# Nanobody mutations against spermidine N1-acetyltransferase

The target is spermidine N1-acetyltransferase from *Helicobacter pullorum*.

Target sequence: MPNYCGKGYAYESAKAYLDYLFNHMNARRIYAYVEDYNISSQRLCKKLGMRQEGLFKEFISFINNPDGTPLYENTMQFAILKKEWNKQSQI

Starting nanobody, numbered sequentially rather than by an antibody scheme: QLQLVESGGGLVQAGGSMRLSCAASGTSSVGIMGWHRQAPGKQRELVARIIGDYTDYDDSVKGRFTISRDNTKNTVYLQMNSLKVEDTAVYYCAANIPTDTYDLFGQFDYWGQGTQVTVSS

A model of the two together, with the target as the first chain:
Amino acid sequence: MPNYCGKGYAYESAKAYLDYLFNHMNARRIYAYVEDYNISSQRLCKKLGMRQEGLFKEFISFINNPDGTPLYENTMQFAILKKEWNKQSQI
Amino acid sequence: QLQLVESGGGLVQAGGSMRLSCAASGTSSVGIMGWHRQAPGKQRELVARIIGDYTDYDDSVKGRFTISRDNTKNTVYLQMNSLKVEDTAVYYCAANIPTDTYDLFGQFDYWGQGTQVTVSS
């Protein structure tokens, strides 16, 4: 699953999106696939309260090495459940 | 299977307007719908998406583009006003089947073939 590497995501916009999905669209689970070198997206996921559920080594290739062979990248999976989101919103 | 067909693209002068349409077929209901674009030599990027009454736009198009949806026709529209040369791209309609699990970054499973929008100076 491709990552939106060229697309910035403000915390406030992401939080509003999650609130809408969980509270209006009755979402149960929200996930994200993030390359292990994408520190800003990892920080966003953590700030939203998402948990890392996996690290998939050499999961996907978007580009090739200079010699033409695929350059495989590691992919992290983060997720958060509705019940976890609701607990974060309480004191 | 969910199928998406775009229409409405073409050539337009800068400052002009254009409306894209995307009809979904092969299913009784559609979840999230949206528009992406890909300019020559650039990565495909989200332009706008619509989920129920919630709409979300890329900063580069806020105030100029409006996404809307006719659920009775399973059709999504993109009204593009005040067009700039930088808006030149292939525009792709995208959608998902209804679900209770969502991608944070808004990835879509179903895509149309794309429609070219060319903005001339």

All structures and binding outcomes here are computed predictions, not measurements.

## I51V

Does I51V improve or worsen binding to the target?

Neither: it is predicted to be neutral, so the starting design remains the parent, the best design so far. In the binder's CDR2, Ile51 rests against target Tyr17, Tyr20 and Met25. Valine, one carbon smaller, keeps the last two contacts, which seems enough for this hydrophobic helix face.

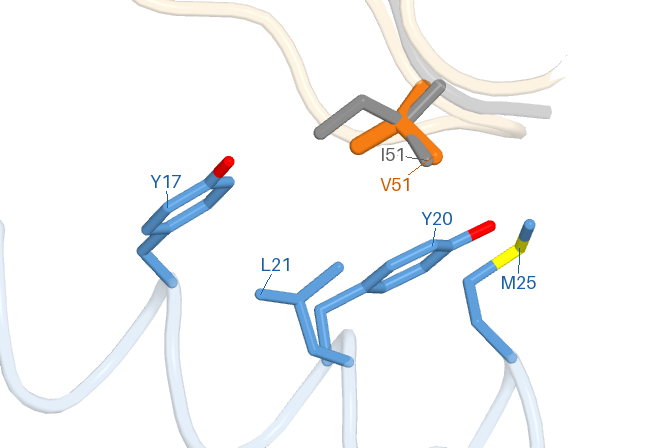
I51V, with the old side chain in gray, the new one in orange, and target Tyr17, Tyr20, Leu21 and Met25 in blue. Dashes in these pictures mark polar contacts in a single prediction; the description keeps to bonds found in a majority of the models.

## R49I/D103F

Is R49I/D103F deleterious to binding?

Yes, it is predicted to be. In the binder's CDR2, Arg49 hydrogen-bonds to target Tyr9 and leans on Tyr17, whereas isoleucine only grazes Tyr17. In CDR3, Phe103 keeps aspartate's contact with target Tyr31, adding Tyr33 and a backbone hydrogen bond to Tyr17. Losing arginine's interactions may outweigh these gains, but neither mutation is tested alone.

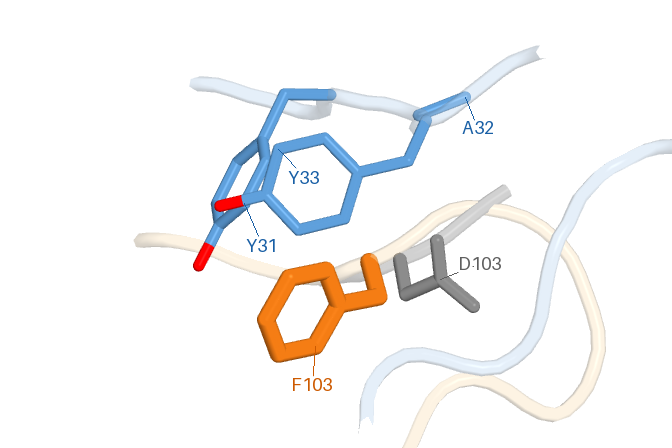
D103F beside target Tyr31, Ala32 and Tyr33.

## Y102F/L104I

Does Y102F/L104I improve binding, or is it a liability?

It is a predicted liability. Both CDR3 residues keep their backbone hydrogen bonds to a target strand, and Phe102 meets target Leu21 and Ala27 as tyrosine does. Binder Ile104 trades target Leu48 for Tyr17 and Ile30, while binder Asp53 and Tyr54 let go of target Tyr20. Isoleucine branches closer to the backbone and may seat the loop differently, though the missing hydroxyl at 102 could also matter.

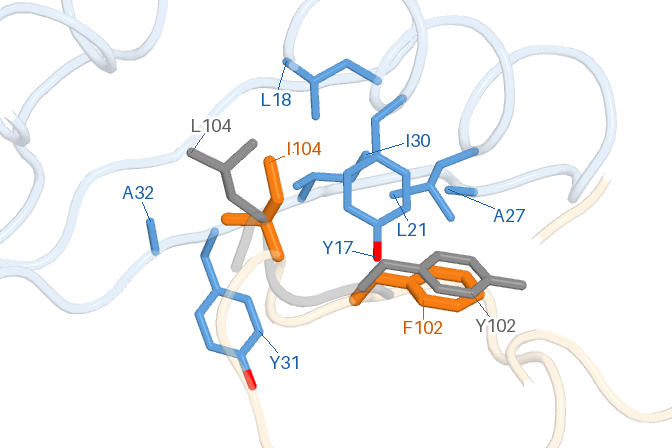
Y102F/L104I among target Tyr17, Leu18, Leu21, Ala27, Ile30 and Ala32.

## Y54E/Y102F

Can you tell me whether Y54E/Y102F improves or worsens binding to the target?

It greatly worsens predicted binding, and the model finds no reliable placement for the candidate. In the parent's CDR2, Tyr54 lies against target Tyr17 and Tyr20. Glutamate would offer those rings a charge in place of an aromatic face, a plausible mismatch, although its effect cannot be separated from that of Y102F.

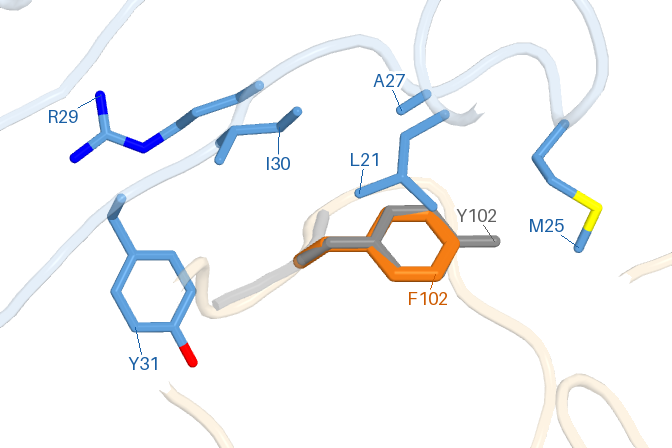
Y102F with target Leu21, Met25, Ala27, Arg29 and Tyr31.

## D56I/L104W

Does D56I/L104W harm binding?

Yes, predicted binding weakens. In the binder's CDR2, Ile56 settles against target Tyr9, which aspartate hardly reaches. Binder Trp104 keeps leucine's contacts with target Leu18, Ala32 and Leu48 and adds Cys5, Ala14, Tyr17 and Met50. However, the nanobody shifts, and its Arg49, Ile51 and Asp53 lose contacts with the target helix. More local contact need not mean a better overall fit.

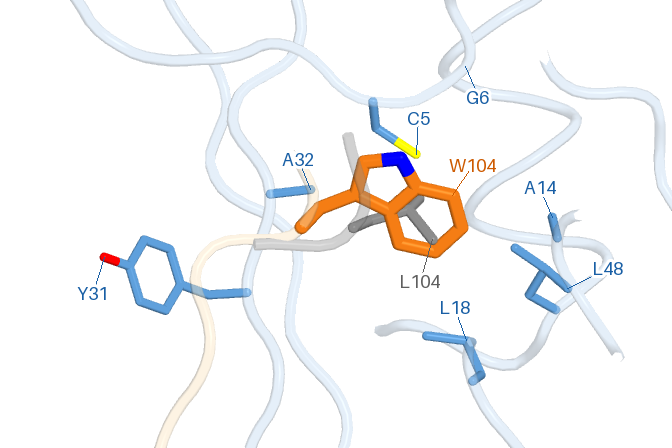
L104W among target Cys5, Ala14, Leu18, Ala32 and Leu48.

## I51N/Y102R

Is I51N/Y102R an improvement or a liability?

It is computed to be a severe liability, leaving no trustworthy bound structure. The parent's Ile51 and Tyr102 cover a largely nonpolar target surface, including Leu21, Met25 and Ala27. Polar asparagine and charged arginine are probably costly to bury there, and either or both could be responsible.

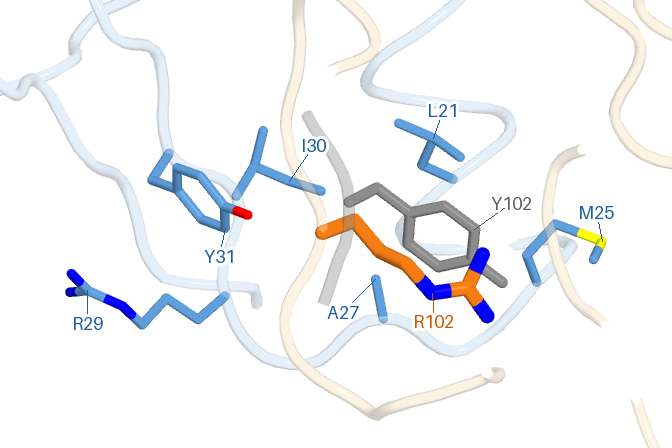
Y102R with target Leu21, Met25, Ala27, Arg29 and Tyr31.

## L104K/Q107M

Does L104K/Q107M strengthen or weaken binding?

It greatly weakens predicted binding, and the candidate cannot be placed with confidence. Lysine would bring a charge to where binder Leu104 sits among target Leu18, Ala32 and Leu48. Further along CDR3, methionine lacks the amide of Gln107, a residue that hydrogen-bonds to the backbone of target Pro2. Both are plausible costs.

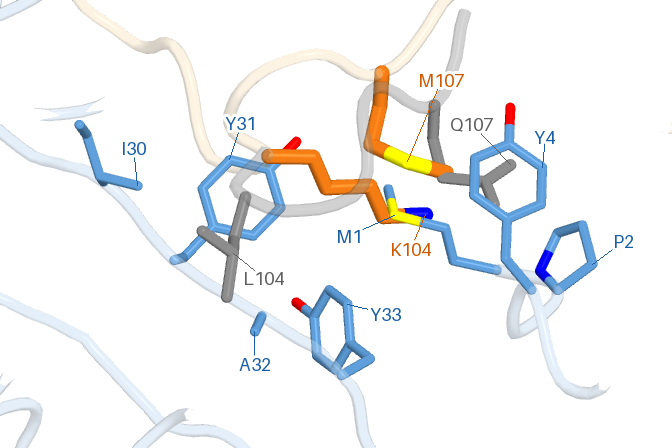
L104K/Q107M laid onto the parent's pose, with target Pro2, Tyr4, Tyr31, Ala32 and Tyr33.

## L104W

Is L104W deleterious on its own?

Yes, the model ranks it below the parent. Tryptophan retains leucine's partners and also reaches target Cys5, Tyr9 and Ala14, but the nanobody again moves. Binder Arg49 parts from target Tyr17, binder Ile51 from target Met25, and binder Asp53 from target Tyr20. The same losses accompany D56I/L104W, suggesting that the bulky ring fits only at the expense of CDR2's hold on the helix.

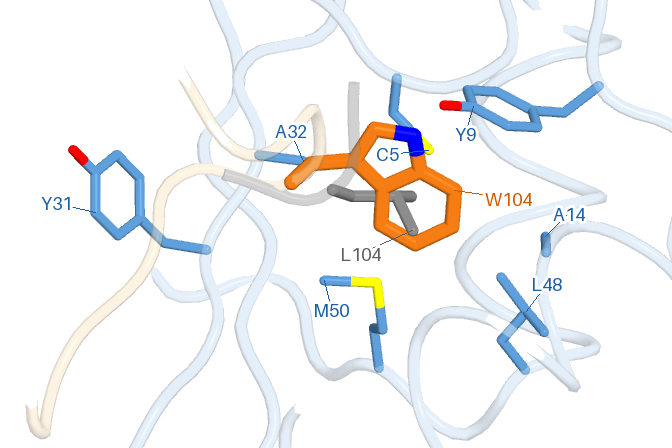
L104W among target Cys5, Tyr9, Ala14, Ala32, Leu48 and Met50.

## D103S

Does D103S improve binding, or does it get in the way?

It improves predicted binding, and this candidate becomes the parent. Serine touches target Tyr31 just as aspartate does. Nearby in CDR3, Phe105 exchanges target Val34 for Leu44 and Cys45, while binder Leu104 loses target Leu18. A small, uncharged residue may be easier to accommodate here, letting the loop settle with its phenylalanine against a second target helix.

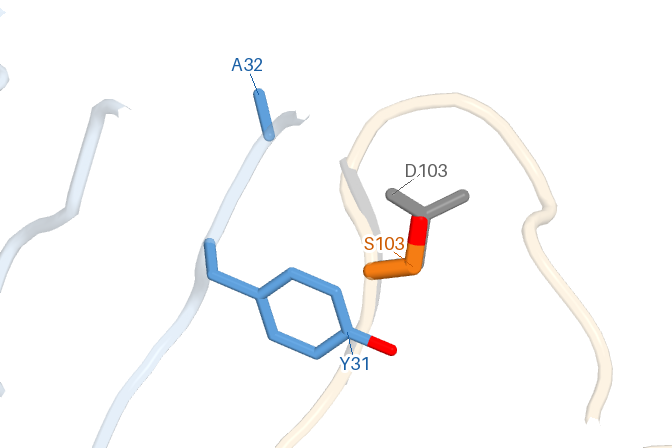
D103S beside target Tyr31 and Ala32.

## D100Y/F108I

Does D100Y/F108I improve or worsen binding?

It worsens predicted binding sharply, and no dependable complex emerges. In the parent's CDR3, Asp100 forms a salt bridge with target Arg28 and backbone hydrogen bonds with Arg28 and Arg29. Tyrosine cannot supply that charge. Binder Phe108 has no lasting target contact but might support the loop's shape, so the salt bridge is only one possible explanation.

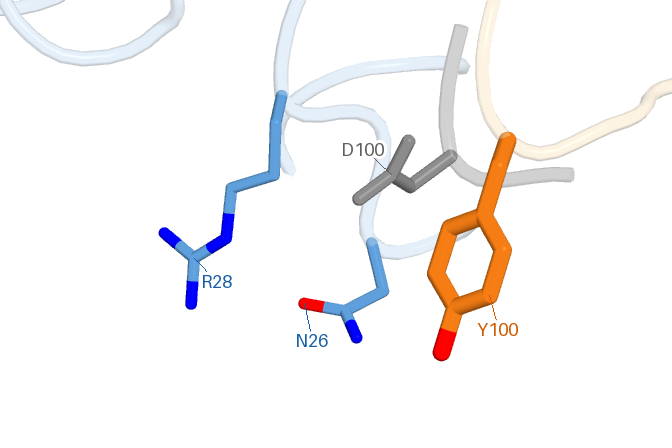
D100Y beside target Asn26 and Arg28.

## D56F/T101P

Is D56F/T101P detrimental to binding?

Yes, strongly so in the prediction. Binder Thr101 hydrogen-bonds to target Arg28 and lies against Arg29 and Tyr31. Proline instead sits further along the target strand, at Tyr31, Ala32 and Tyr33, and the nanobody shifts. Binder Phe56 meets target Tyr9 and Ser13, where aspartate only brushes Tyr9. Proline's constrained backbone may upset the strand pairing, though the pair does not isolate it.

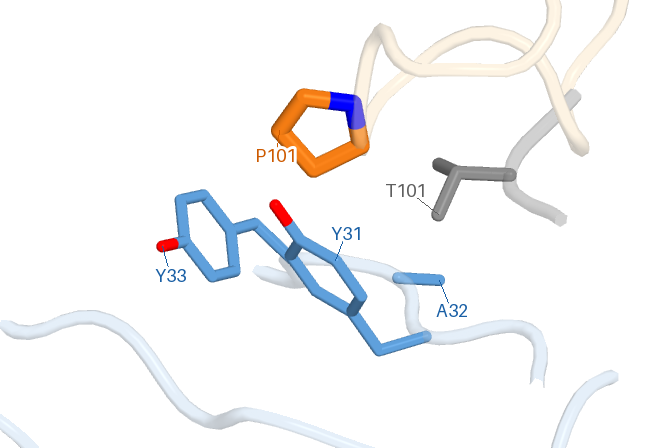
T101P with target Tyr31, Ala32 and Tyr33, the parent laid onto the new pose.

## Y54R/Y102F

Does Y54R/Y102F help binding, or is it a liability?

It is modelled as a liability, and the contacts do not explain why. Binder Arg54 still touches target Tyr17 and Tyr20, while binder Phe102 keeps tyrosine's partners and adds target Met25. Y102F has now featured in several poorer candidates, but always with another mutation, so its own effect is unknown.

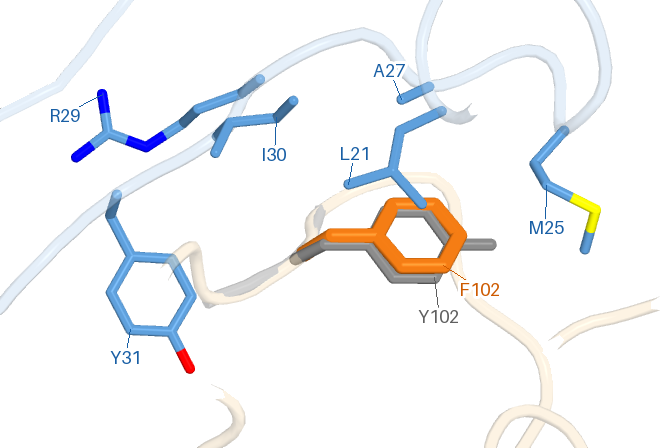
Y102F with target Leu21, Met25, Ala27, Arg29 and Tyr31.

## I32T/P98K

Can you tell me whether I32T/P98K improves or worsens binding?

It improves predicted binding, and both mutations join D103S in the parent. In the binder's CDR1, Thr32 gives up isoleucine's faint contact with target Tyr17. In CDR3, Lys98 just reaches target Met25, whereas proline has no persistent partner. Binder Leu104 also loses target Leu48. These contacts do not account for the gain, which might come from a change in either loop's shape or flexibility.

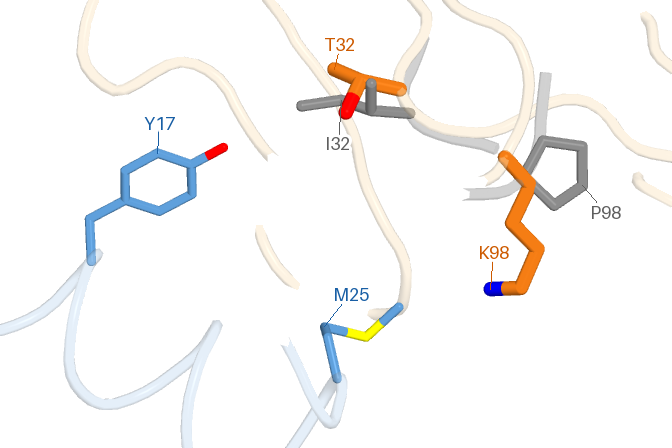
I32T/P98K with target Tyr17 and Met25.

## Y54W

Is Y54W deleterious to binding?

No, it is predicted to be advantageous and is carried forward. Binder Trp54 keeps tyrosine's contacts with target Tyr17 and Tyr20 and extends to Ala16. Binder Ile51 also gains target Tyr17, though binder Phe105 loses target Ser41. The broader ring probably covers this nonpolar helix face more fully.

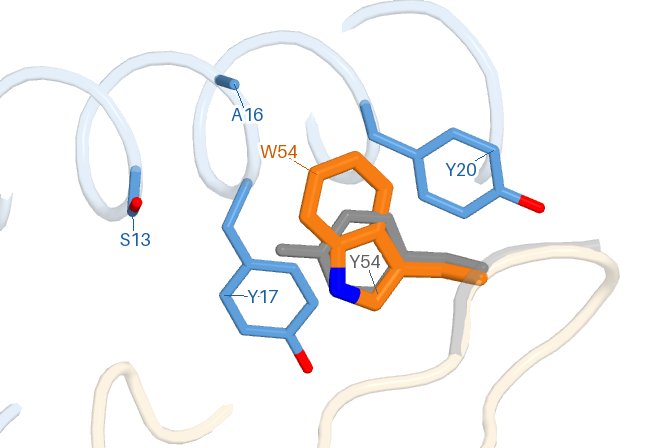
Y54W beside target Ser13, Ala16, Tyr17 and Tyr20.

## I51V

Does I51V improve binding in this parent, or is it a liability?

Neither: the prediction is again neutral, and isoleucine stays. Binder Val51 preserves the contacts with target Tyr17 and Met25 and adds Leu21. The same outcome in two backgrounds suggests that either branched hydrophobic residue serves here.

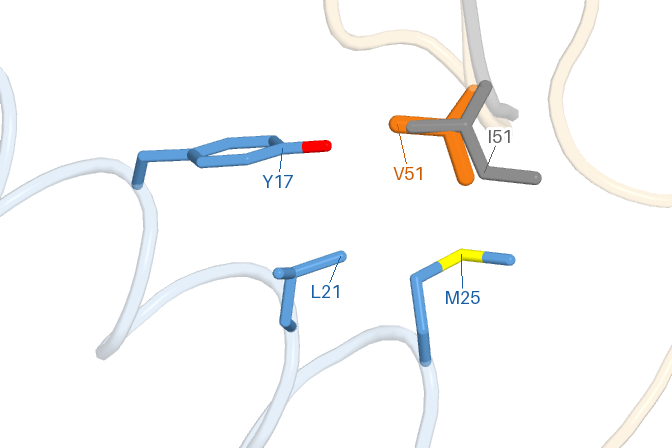
I51V beside target Tyr17, Leu21 and Met25.

## W54Y/Q107M

Does W54Y/Q107M strengthen or weaken binding?

It weakens computed binding. Returning binder position 54 to tyrosine gives up target Ala16. In this parent, Gln107 touches target Met1 and Tyr33 and hydrogen-bonds to the latter's backbone; methionine keeps only the packing against Tyr33. New contacts elsewhere with target Tyr17 do not compensate. Undoing Y54W probably contributes, leaving the share of Q107M uncertain.

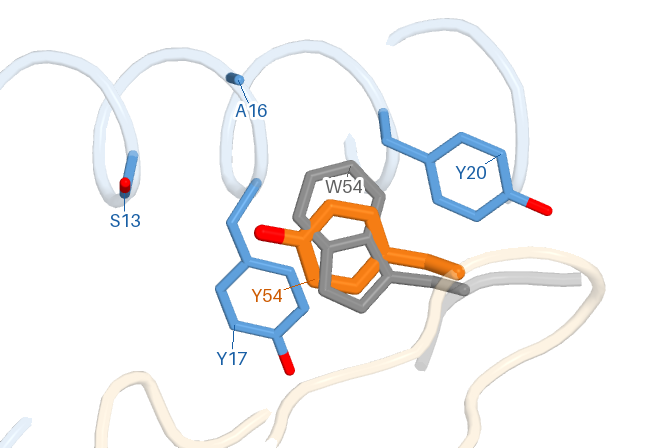
W54Y beside target Ser13, Ala16, Tyr17 and Tyr20.

## G106K

Does G106K harm binding?

Yes, it is expected to. In the binder's CDR3, Gly106 makes a backbone hydrogen bond to target Tyr4. Lysine loses that bond and lies against target Tyr9 instead. Glycine may allow a backbone shape or close approach that a long side chain hinders.

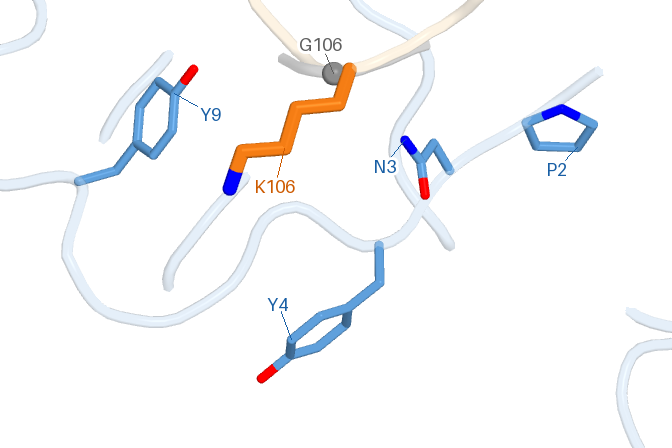
G106K with target Pro2, Asn3, Tyr4 and Tyr9.

## W54Y/T101D

Is W54Y/T101D an improvement or a liability?

It is a predicted liability. Binder Asp101 trades threonine's hydrogen bond to target Arg28 for a salt bridge with Arg29, while binder Tyr54 again falls short of target Ala16. The new charge pair apparently does not offset the smaller ring, though the effect of T101D alone is unknown.

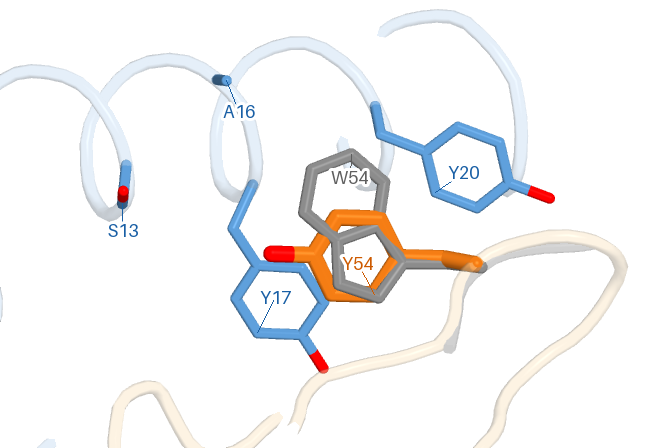
W54Y with target Ser13, Ala16, Tyr17 and Tyr20.

## The resulting design

Which candidate ranks highest overall?

It is I32T/Y54W/P98K/D103S, which has a confidently modelled interface and is predicted to bind far better than the starting nanobody.

Final sequence: QLQLVESGGGLVQAGGSMRLSCAASGTSSVGTMGWHRQAPGKQRELVARIIGDWTDYDDSVKGRFTISRDNTKNTVYLQMNSLKVEDTAVYYCAANIKTDTYSLFGQFDYWGQGTQVTVSS

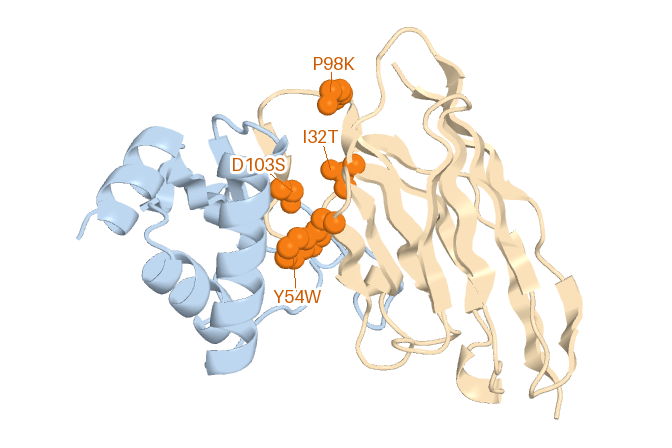
The whole final complex, with the target in pale blue, the binder in pale orange and the side chains that differ from the start as orange spheres.

## What does this target want from a binder?

The predictions favor a CDR3 that pairs backbone to backbone with target Arg28, Arg29 and Tyr31, through binder positions 100, 102 and 104. Along this stretch, the best design has acidic Asp100 facing target Arg28, hydrogen-bonding Thr101, and aromatic Tyr102 over target Leu21, Met25 and Ala27. Small, neutral serine is preferred to aspartate at 103, and leucine to bulky tryptophan at 104. Binder Phe105 then supplies hydrophobic contact with target Leu44 and Cys45, while binder Gly106 and Gln107 hydrogen-bond to target Tyr4 and Tyr33, respectively.

They also favor a CDR2 that covers the target helix from Ala16 to Met25, with a broad aromatic ring at 54, isoleucine or valine at 51, and Arg49 and Asp53 kept in contact. I32T/P98K is favored as a pair, for reasons the contacts leave open.

The clearest things to avoid are tryptophan at binder position 104 and lysine at 106, each predicted to hurt on its own. Paired mutations also caution, less directly, against proline at 101, losing the acid at 100, and putting polar or charged residues in place of the hydrophobic and aromatic ones at 51, 54, 102 and 104. Extra bulk appears to pay only when the binder keeps its hold on both strand and helix.